The target is a phage tail assembly protein from Pseudomonadaceae.

Target sequence: MAEPLSFTLKFPFKNAAGDTISKLPIKRLKRKDISAAQTHTKDEAAMEDILVAKLLGITIEDLVEFDIADSKLATEVLREMANGGDLAAVLGRGAVAGAEAAAV

Starting antibody Fv, numbered sequentially along each chain: VH: QVQLKESGPGLVAPSQSLSITCTVSGFSLTDGNVHWVRQPPGKGLEWLGMMLPSRLPVYNSALKSRLSISKDNSKSQVFLKMNSLQTDDTAMYYCASELTFKRIGIDYWGQGTSVTVSS VL: DIVMTQSPSSLAMSVGQKVTMNCKSSQSLYDEDDDKNYLAWYQQKPGQSPKLLIYFASNRYSGVPDRFIGSGSGTDFTLTISSVEAEDLADYFCQQTDDNPLTFGGGTKVEIK

Co-folded model of the target and the binder:
Amino acid sequence: MAEPLSFTLKFPFKNAAGDTISKLPIKRLKRKDISAAQTHTKDEAAMEDILVAKLLGITIEDLVEFDIADSKLATEVLREMANGGDLAAVLGRGAVAGAEAAAV
Amino acid sequence: QVQLKESGPGLVAPSQSLSITCTVSGFSLTDGNVHWVRQPPGKGLEWLGMMLPSRLPVYNSALKSRLSISKDNSKSQVFLKMNSLQTDDTAMYYCASELTFKRIGIDYWGQGTSVTVSS
Amino acid sequence: DIVMTQSPSSLAMSVGQKVTMNCKSSQSLYDEDDDKNYLAWYQQKPGQSPKLLIYFASNRYSGVPDRFIGSGSGTDFTLTISSVEAEDLADYFCQQTDDNPLTFGGGTKVEIK
Repeated sequence: MAEPLSFTLKFPFKNAAGDTISKLPIKRLKRKDISAAQTHTKDEAAMEDILVAKLLGITIEDLVEFDIADSKLATEVLREMANGGDLAAVLGRGAVAGAEAAAV
Repeated sequence: QVQLKESGPGLVAPSQSLSITCTVSGFSLTDGNVHWVRQPPGKGLEWLGMMLPSRLPVYNSALKSRLSISKDNSKSQVFLKMNSLQTDDTAMYYCASELTFKRIGIDYWGQGTSVTVSS
Repeated sequence: DIVMTQSPSSLAMSVGQKVTMNCKSSQSLYDEDDDKNYLAWYQQKPGQSPKLLIYFASNRYSGVPDRFIGSGSGTDFTLTISSVEAEDLADYFCQQTDDNPLTFGGGTKVEIK
């Protein structure tokens, strides 16, 4: 059985609500998600943050607490998803690095 | 008045790359989506992808390994690049706008540019 | 991918006759949240670019004559030209606007005899 795709943070953290943010299931975005973000803001960075938060199933408040390395990988996942690409390949490159850090 | 115009090479050899420029007027690339659609001679329409105001390209997954969409907001231009062309890539290539973000469809179309892939 | 199937592939009609063409999607285009069907129709006259005719299955786009009538819901959609005119000689395409990749039907060629 293929496992569901997930995003593993290199640098997990505990959010304001006390939840540990470390491994997040990935939700594929639909055209309606993009349209909703476009009506919400014209700011490029804000739009990407809305879409990344949605694909990771988290709030913007949690996303802004990501380590910059995790933010970069999350944005890469968004862009690969938009390209219709192999998310497992993108996550595998990042997951190998993240898995080594977490495996200590 | 919204207008889009494609400019491309016309003839491309097999295995080479295609580059097409779409020049828009009457709206800002920060306010509308630009789509790329192709139509082989005598056949139907195939959506290739789109460029969002946020610079996020969205591709048809069937073609994504060969496609690159980018833009220059200051020049009002959107660019399509396609690699590894074959004869079945021969088509009319259109750029077209989606200005409402309500998913009504593709409202303004360029005149198209014909691309022939032939040795 | 959402597959769009049009029928018939071609038809020929005399001026003044009613033209009916069909479009079927492989999954529902109805969104319960906003009560809309995400289906568009385009007209492409010979040598020209496509033009948007109908959006949300039944709404005429600006400048489209009243004789163009879109109907249907869910997976089954119809474009009707109530009294065809010589200038309606064209290919007609349906397109789902619900999800990426955007997909078109194979088209219906309308000829005037």

All structures and binding effects described here were predicted by computation, and none was measured in the laboratory.

The first variant combined heavy-chain L56→E in CDR-H2 with heavy-chain E98→D in CDR-H3. The starting antibody had no reliable placement on the target, so neither original residue had known partners. The pair was computed to be unfavorable. Its placement was also uncertain, leaving no contacts to explain the loss.

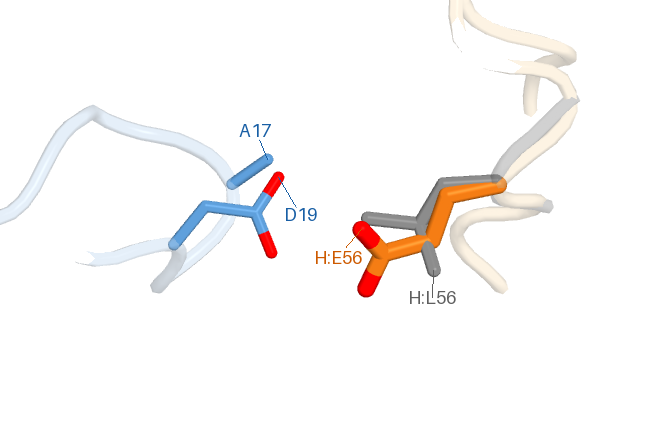
Heavy-chain L56→E near target A17 and D19, with the old binder laid onto the new pose; in close-ups, old side chains are gray, new ones orange and target residues blue. Dashes in these pictures mark polar contacts in a single prediction; a bond that most other predictions lack is treated as absent in the text.

Heavy-chain T30→G removed a CDR-H1 side chain, again with no assignable partners. Predicted binding was essentially unchanged. The binding mode remained unresolved, and the starting antibody stayed the running best.

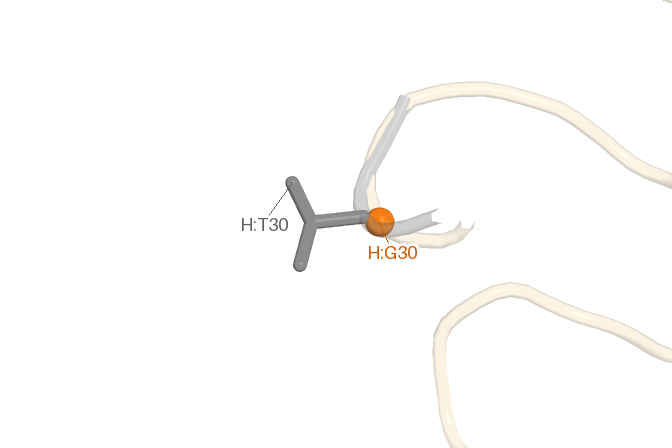
Heavy-chain T30→G, with no target residue near enough to be drawn.

Heavy-chain S54→M lengthened a CDR-H2 residue whose surroundings on the target were still undefined. The swap was predicted to improve binding and became the running best. The antibody now had a well-defined pose, with the methionine against target E44, M47, E48 and L51. A long, flexible, nonpolar side chain probably suited this helical patch, reaching hydrophobic residues and the aliphatic stems of the glutamates as serine could not.

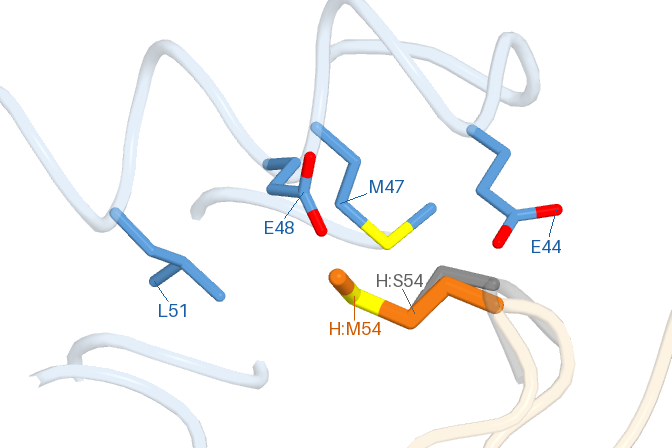
Heavy-chain S54→M with target E44, M47, E48 and L51.

Light-chain N100→E and L102→S changed CDR-L3 residues that both rested against target R31. The prediction showed no appreciable difference, and neither was kept. The glutamate only grazed R31, forming no salt bridge, and the serine had no persistent partner. Shifts elsewhere may have compensated: heavy-chain T30 and P53 gained contact with target E44 and M47, respectively, although heavy-chain M54 left target E48.

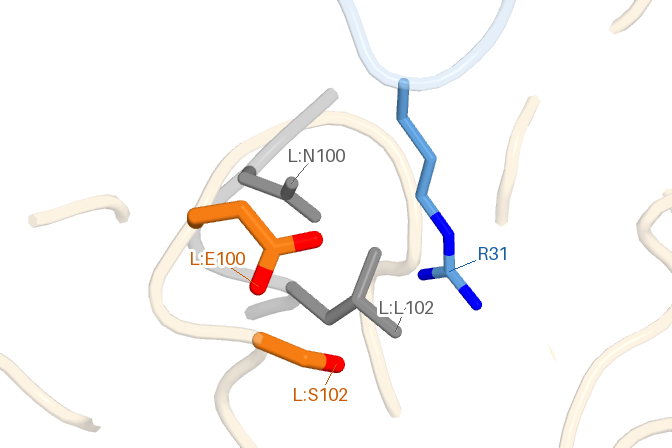
Light-chain N100→E and L102→S with target R31.

Heavy-chain L56→D was combined with light-chain D31→N and D99→G. The leucine had lain against target R79 and A82, D31 in CDR-L1 had formed a salt bridge with target K32, and D99 had brushed target K30 and R31. The result was a large predicted loss. The pose became unreliable, plausibly because a nonpolar contact and negative charge facing a basic patch were removed together.

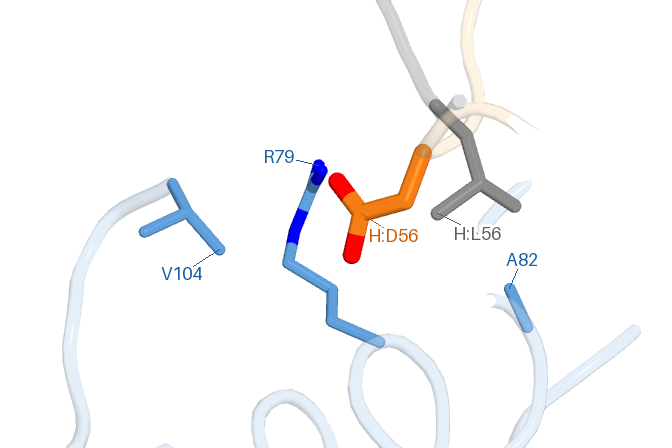
Heavy-chain L56→D with target R79, A82 and V104, the variant laid onto the earlier design's pose.

The next variant carried heavy-chain M54→S and F101→D with light-chain N100→F. These residues had contacted, in turn, the target patch around M47, target Q38 and target R31. It underperformed in silico. No dependable pose remained, as had been the case before the methionine was introduced, so that reversion may have been enough to explain the loss.

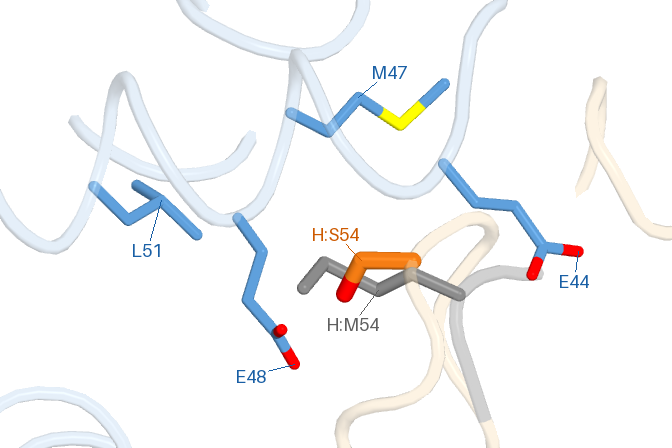
Heavy-chain M54→S with target E44, M47, E48 and L51.

Heavy-chain M54→S was then paired with light-chain D31→W, replacing both the methionine on the target's M47 patch and the aspartate bridged to target K32. This variant came out far behind in the prediction. Again it could not be placed with confidence. Besides lacking the methionine, it offered the lysine a bulky, neutral ring in place of a complementary charge, which may have deepened the loss.

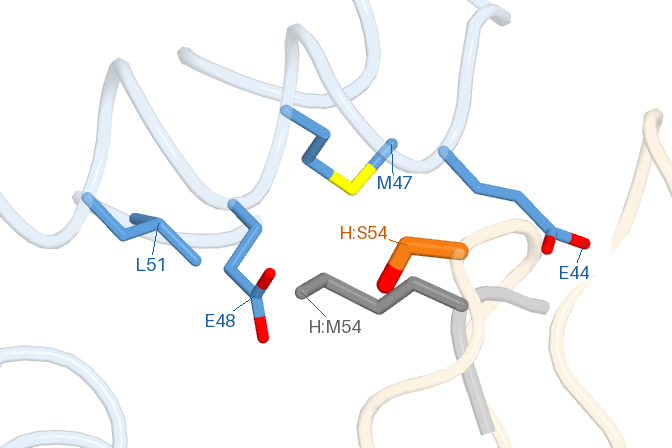
Heavy-chain M54→S with target E44, M47, E48 and L51.

Heavy-chain Y59→N replaced a CDR-H2 tyrosine that leaned on target N83. It gave a predicted gain and was carried forward. The asparagine kept that contact and added a hydrogen bond to N83, while its backbone bonded to the backbone of target A82. The smaller polar residue probably let the loop settle closer to the end of this target helix. Light-chain D99 also gained a hydrogen bond to the backbone of target R31, while light-chain N100 lost contact with that arginine.

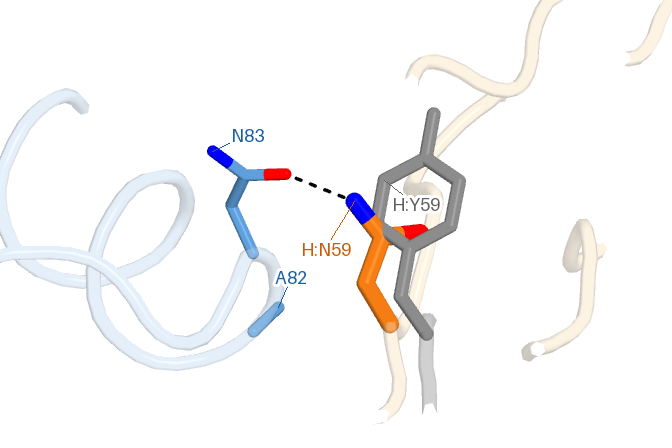
Heavy-chain Y59→N with target A82 and N83.

Heavy-chain P57→E and E98→Q altered a proline that skimmed target R79, A82 and N83 and a glutamate that formed a salt bridge with target R31. Together they were predicted to impair binding severely. The new glutamate hydrogen-bonded to N83 through its backbone, and the glutamine held R31 by only a hydrogen bond. Heavy-chain R55 and N59 lost their backbone bonds to target R79 and A82. Both the neutralized charge pair and a less constrained CDR-H2 may have contributed.

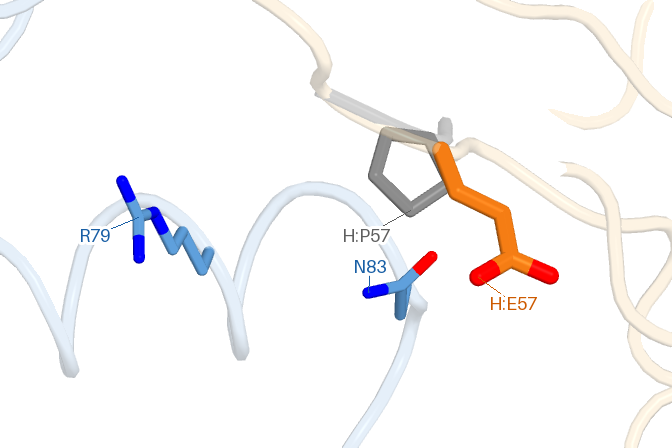
Heavy-chain P57→E with target R79 and N83.

Heavy-chain H35→R and L52→S changed a histidine in marginal contact with target R31 and a leucine set against target I34. The combination was computed to be strongly unfavorable. With no trustworthy pose, the cause could only be inferred: arginine would bring positive charge toward R31, and serine would give up a hydrophobic pairing.

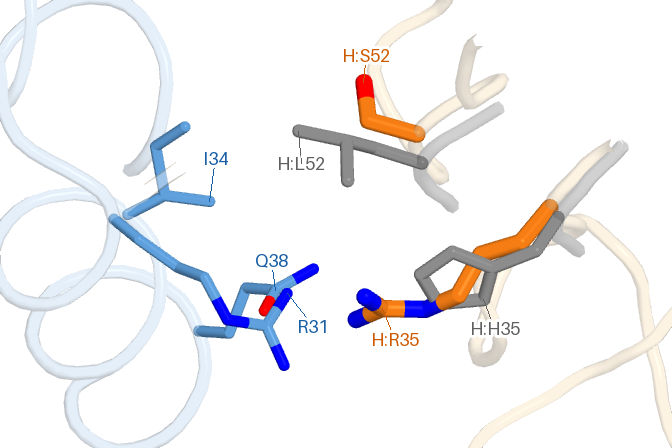
Heavy-chain L52→S and H35→R with target R31, I34 and Q38, the variant laid onto the earlier design's pose.

Light-chain D31→S and L102→A shortened an aspartate that now only brushed target K32 and a leucine that lay against target R31. A predicted loss followed. The serine made no lasting contact, the alanine scarcely reached R31, and light-chain T97 and D99 lost their hydrogen bonds to that arginine. The smaller residues seemed to loosen the light chain's hold on the basic patch, although an earlier variant had tolerated serine at position 102.

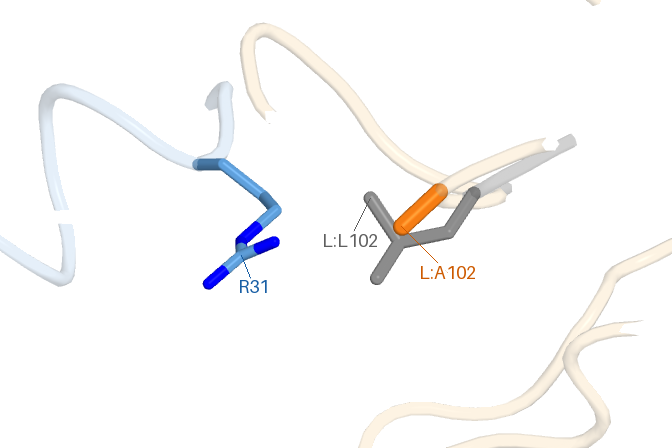
Light-chain L102→A with target R31.

Heavy-chain P53→V and R55→P flanked the methionine in CDR-H2. The proline had made only glancing contact with target Q38 and E44, and the arginine's backbone had hydrogen-bonded to target R79. This variant outperformed the running best in silico and replaced it. The valine nestled against target Q38 and M47 and made a backbone hydrogen bond to Q38, while the new proline met E44 and preserved the bond to R79. Moving the proline may have improved the loop's fit, outweighing lost contacts of heavy-chain N33 with target Q38 and heavy-chain M54 with target L51.

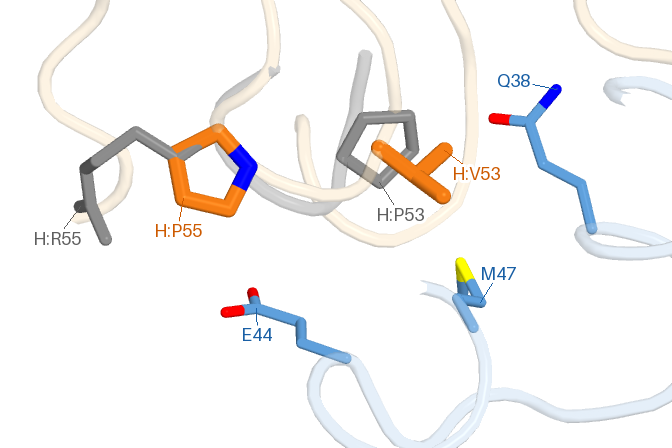
Heavy-chain P53→V and R55→P with target Q38, E44 and M47.

Heavy-chain T100→N and K102→E, at CDR-H3 positions without stable target contacts, were combined with light-chain D31→E, where the aspartate was again bridged to target K32. The variant came out ahead in the prediction and became the running best. The heavy-chain positions still had no partners, and light-chain E31 only grazed K32. Heavy-chain F101 gained a backbone hydrogen bond to target S35, but light-chain D33 lost a salt bridge to K32. These contacts did not clearly explain the gain; a more negative charge near the basic patch may have helped.

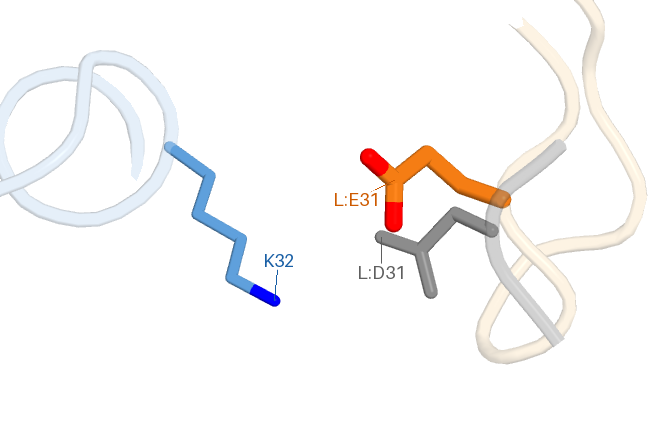
Light-chain D31→E with target K32.

Heavy-chain G105→A, at a position with no regular target contact, accompanied light-chain N100→L, where the asparagine was back against target R31. The pair was computed to be favorable and was retained. The leucine lay against R31, probably suiting its aliphatic stem, while the alanine stayed clear of the target and may have stiffened CDR-H3. Heavy-chain I104 took over from its neighbor R103 against target R31 and S35, and light-chain E31 gained a salt bridge with target K30. Neither swap could be credited alone.

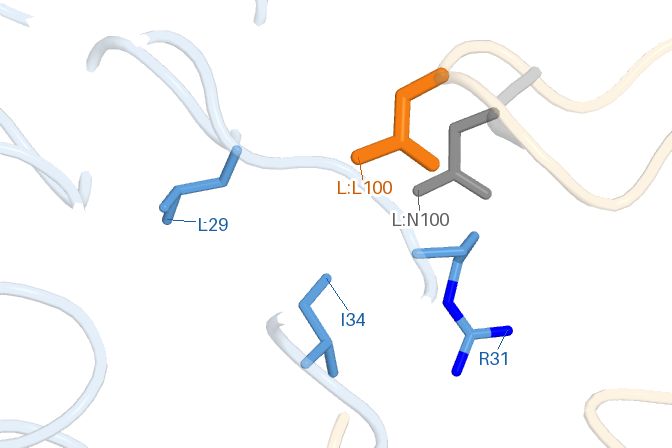
Light-chain N100→L with target L29, R31 and I34.

Heavy-chain L52→I and L56→Q were tried with light-chain E31→D. L52 had contacted target I34, L56 had covered target L78, R79 and A82, and E31 had bridged target K30 and K32. The variant fell far behind in the prediction. The isoleucine hardly reached I34, the glutamine kept only R79, and the aspartate kept only K32. Heavy-chain V53, M54 and P55 also lost interactions with target Q38, E44 and R79, respectively, suggesting that altered shape and polarity had unseated CDR-H2.

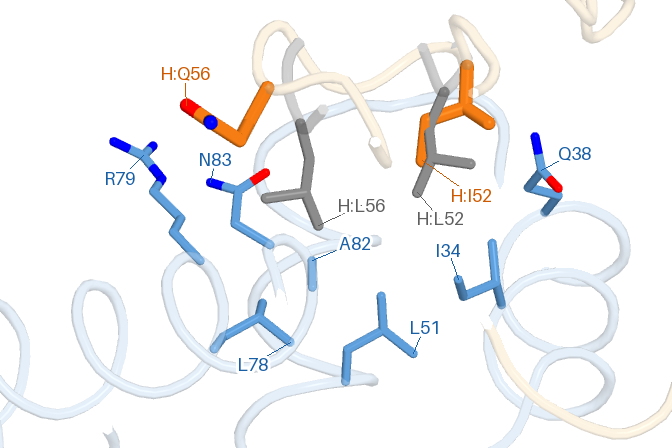
Heavy-chain L56→Q and L52→I with target I34, Q38, L51, L78, R79, A82 and N83.

Heavy-chain P55→N and F101→L were joined by light-chain T97→Y. The proline's backbone had bonded to target R79, the phenylalanine had bonded to target S35 and rested on target Q38, and the threonine had skimmed target R31. Predicted binding stayed about level, and the swaps were not kept. The asparagine and tyrosine made only faint contacts, and the leucine kept the S35 bond but left Q38. Heavy-chain M54 gained a backbone bond to Q38 and contact with target L51, perhaps offsetting the losses.

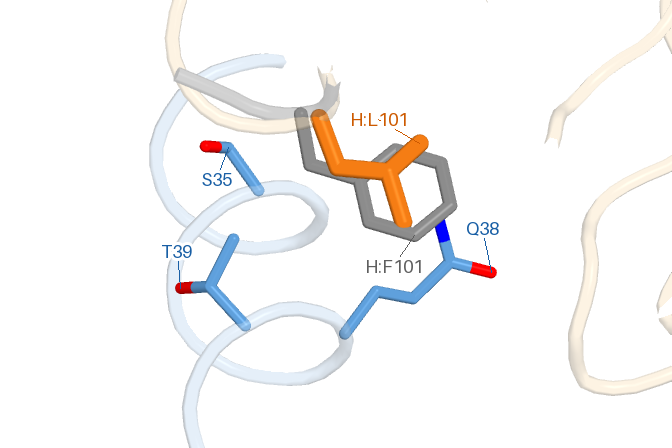
Heavy-chain F101→L with target S35, Q38 and T39.

Light-chain E31→D, made alone, shortened the side chain that bridged target K30 and K32. It was computed to be roughly neutral, and the running best stood. The aspartate no longer reached K30 but kept its salt bridge to K32, so either acid appeared adequate. This implicated the heavy-chain L52→I and L56→Q pair in the earlier large loss.

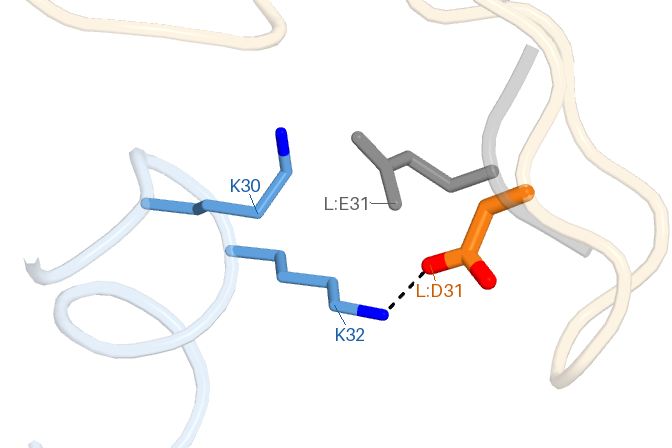
Light-chain E31→D with target K30 and K32.

Heavy-chain N33→H and H35→K changed CDR-H1, where the asparagine had hydrogen-bonded to target Q38 and the histidine had lightly touched target R31. The variant underperformed by a wide margin in silico. The new histidine kept the Q38 bond, but the lysine placed its positive charge close to R31. Repulsion was the likely cause, consistent with the earlier variant carrying arginine there, although neither swap was tested alone.

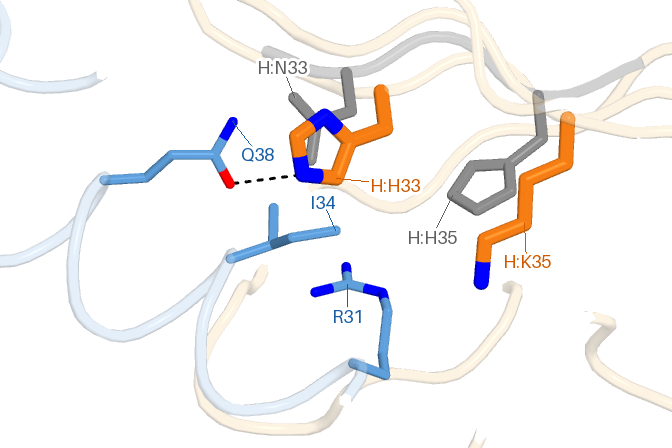
Heavy-chain N33→H and H35→K with target R31, I34 and Q38.

The best design overall carried heavy-chain P53→V, S54→M, R55→P, Y59→N, T100→N, K102→E and G105→A, with light-chain D31→E and N100→L. It was predicted to bind far better than the starting antibody, through a confidently modelled interface.

Final sequence: VH: QVQLKESGPGLVAPSQSLSITCTVSGFSLTDGNVHWVRQPPGKGLEWLGMMLVMPLPVNNSALKSRLSISKDNSKSQVFLKMNSLQTDDTAMYYCASELNFERIAIDYWGQGTSVTVSS VL: DIVMTQSPSSLAMSVGQKVTMNCKSSQSLYEEDDDKNYLAWYQQKPGQSPKLLIYFASNRYSGVPDRFIGSGSGTDFTLTISSVEAEDLADYFCQQTDDLPLTFGGGTKVEIK

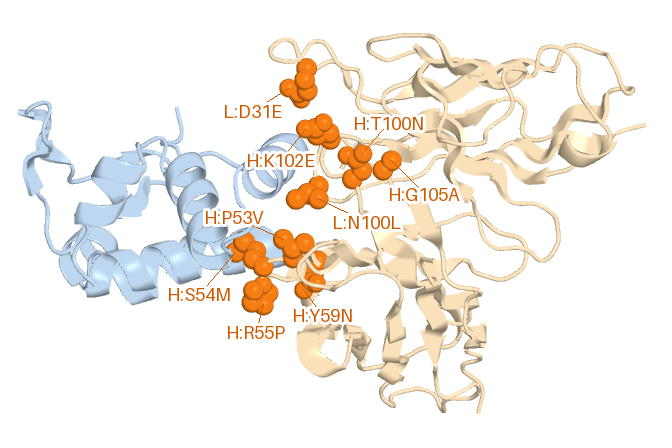
The final complex, with the target pale blue, the binder pale orange and side chains that differ from the start shown as orange spheres.

Against this target, the predictions favored a closely fitted, largely nonpolar CDR-H2. Methionine at heavy-chain 54, against target E44, M47 and E48, and asparagine at heavy-chain 59, hydrogen-bonded to target A82 and N83, each gave a predicted gain on its own. Heavy-chain V53 and P55 were favored as a pair, with leucines at heavy-chain 52 and 56 covering target I34 and the L78, R79 and A82 patch. Target Q38 was met by heavy-chain N33, V53 and F101.

At the basic stretch of target K30, R31 and K32, the predictions favored acidic partners: heavy-chain E98, either acid at light-chain 31, and light-chain D33 and D98. Aliphatic side chains at heavy-chain 104 and light-chain 100 and 102 flanked the arginine. The changes to avoid, all inferred from combined swaps, were positive charge at heavy-chain 35, replacement of heavy-chain L52 or E98, polar residues at heavy-chain 56, serine at heavy-chain 54, and loss of the negative charge at light-chain 31.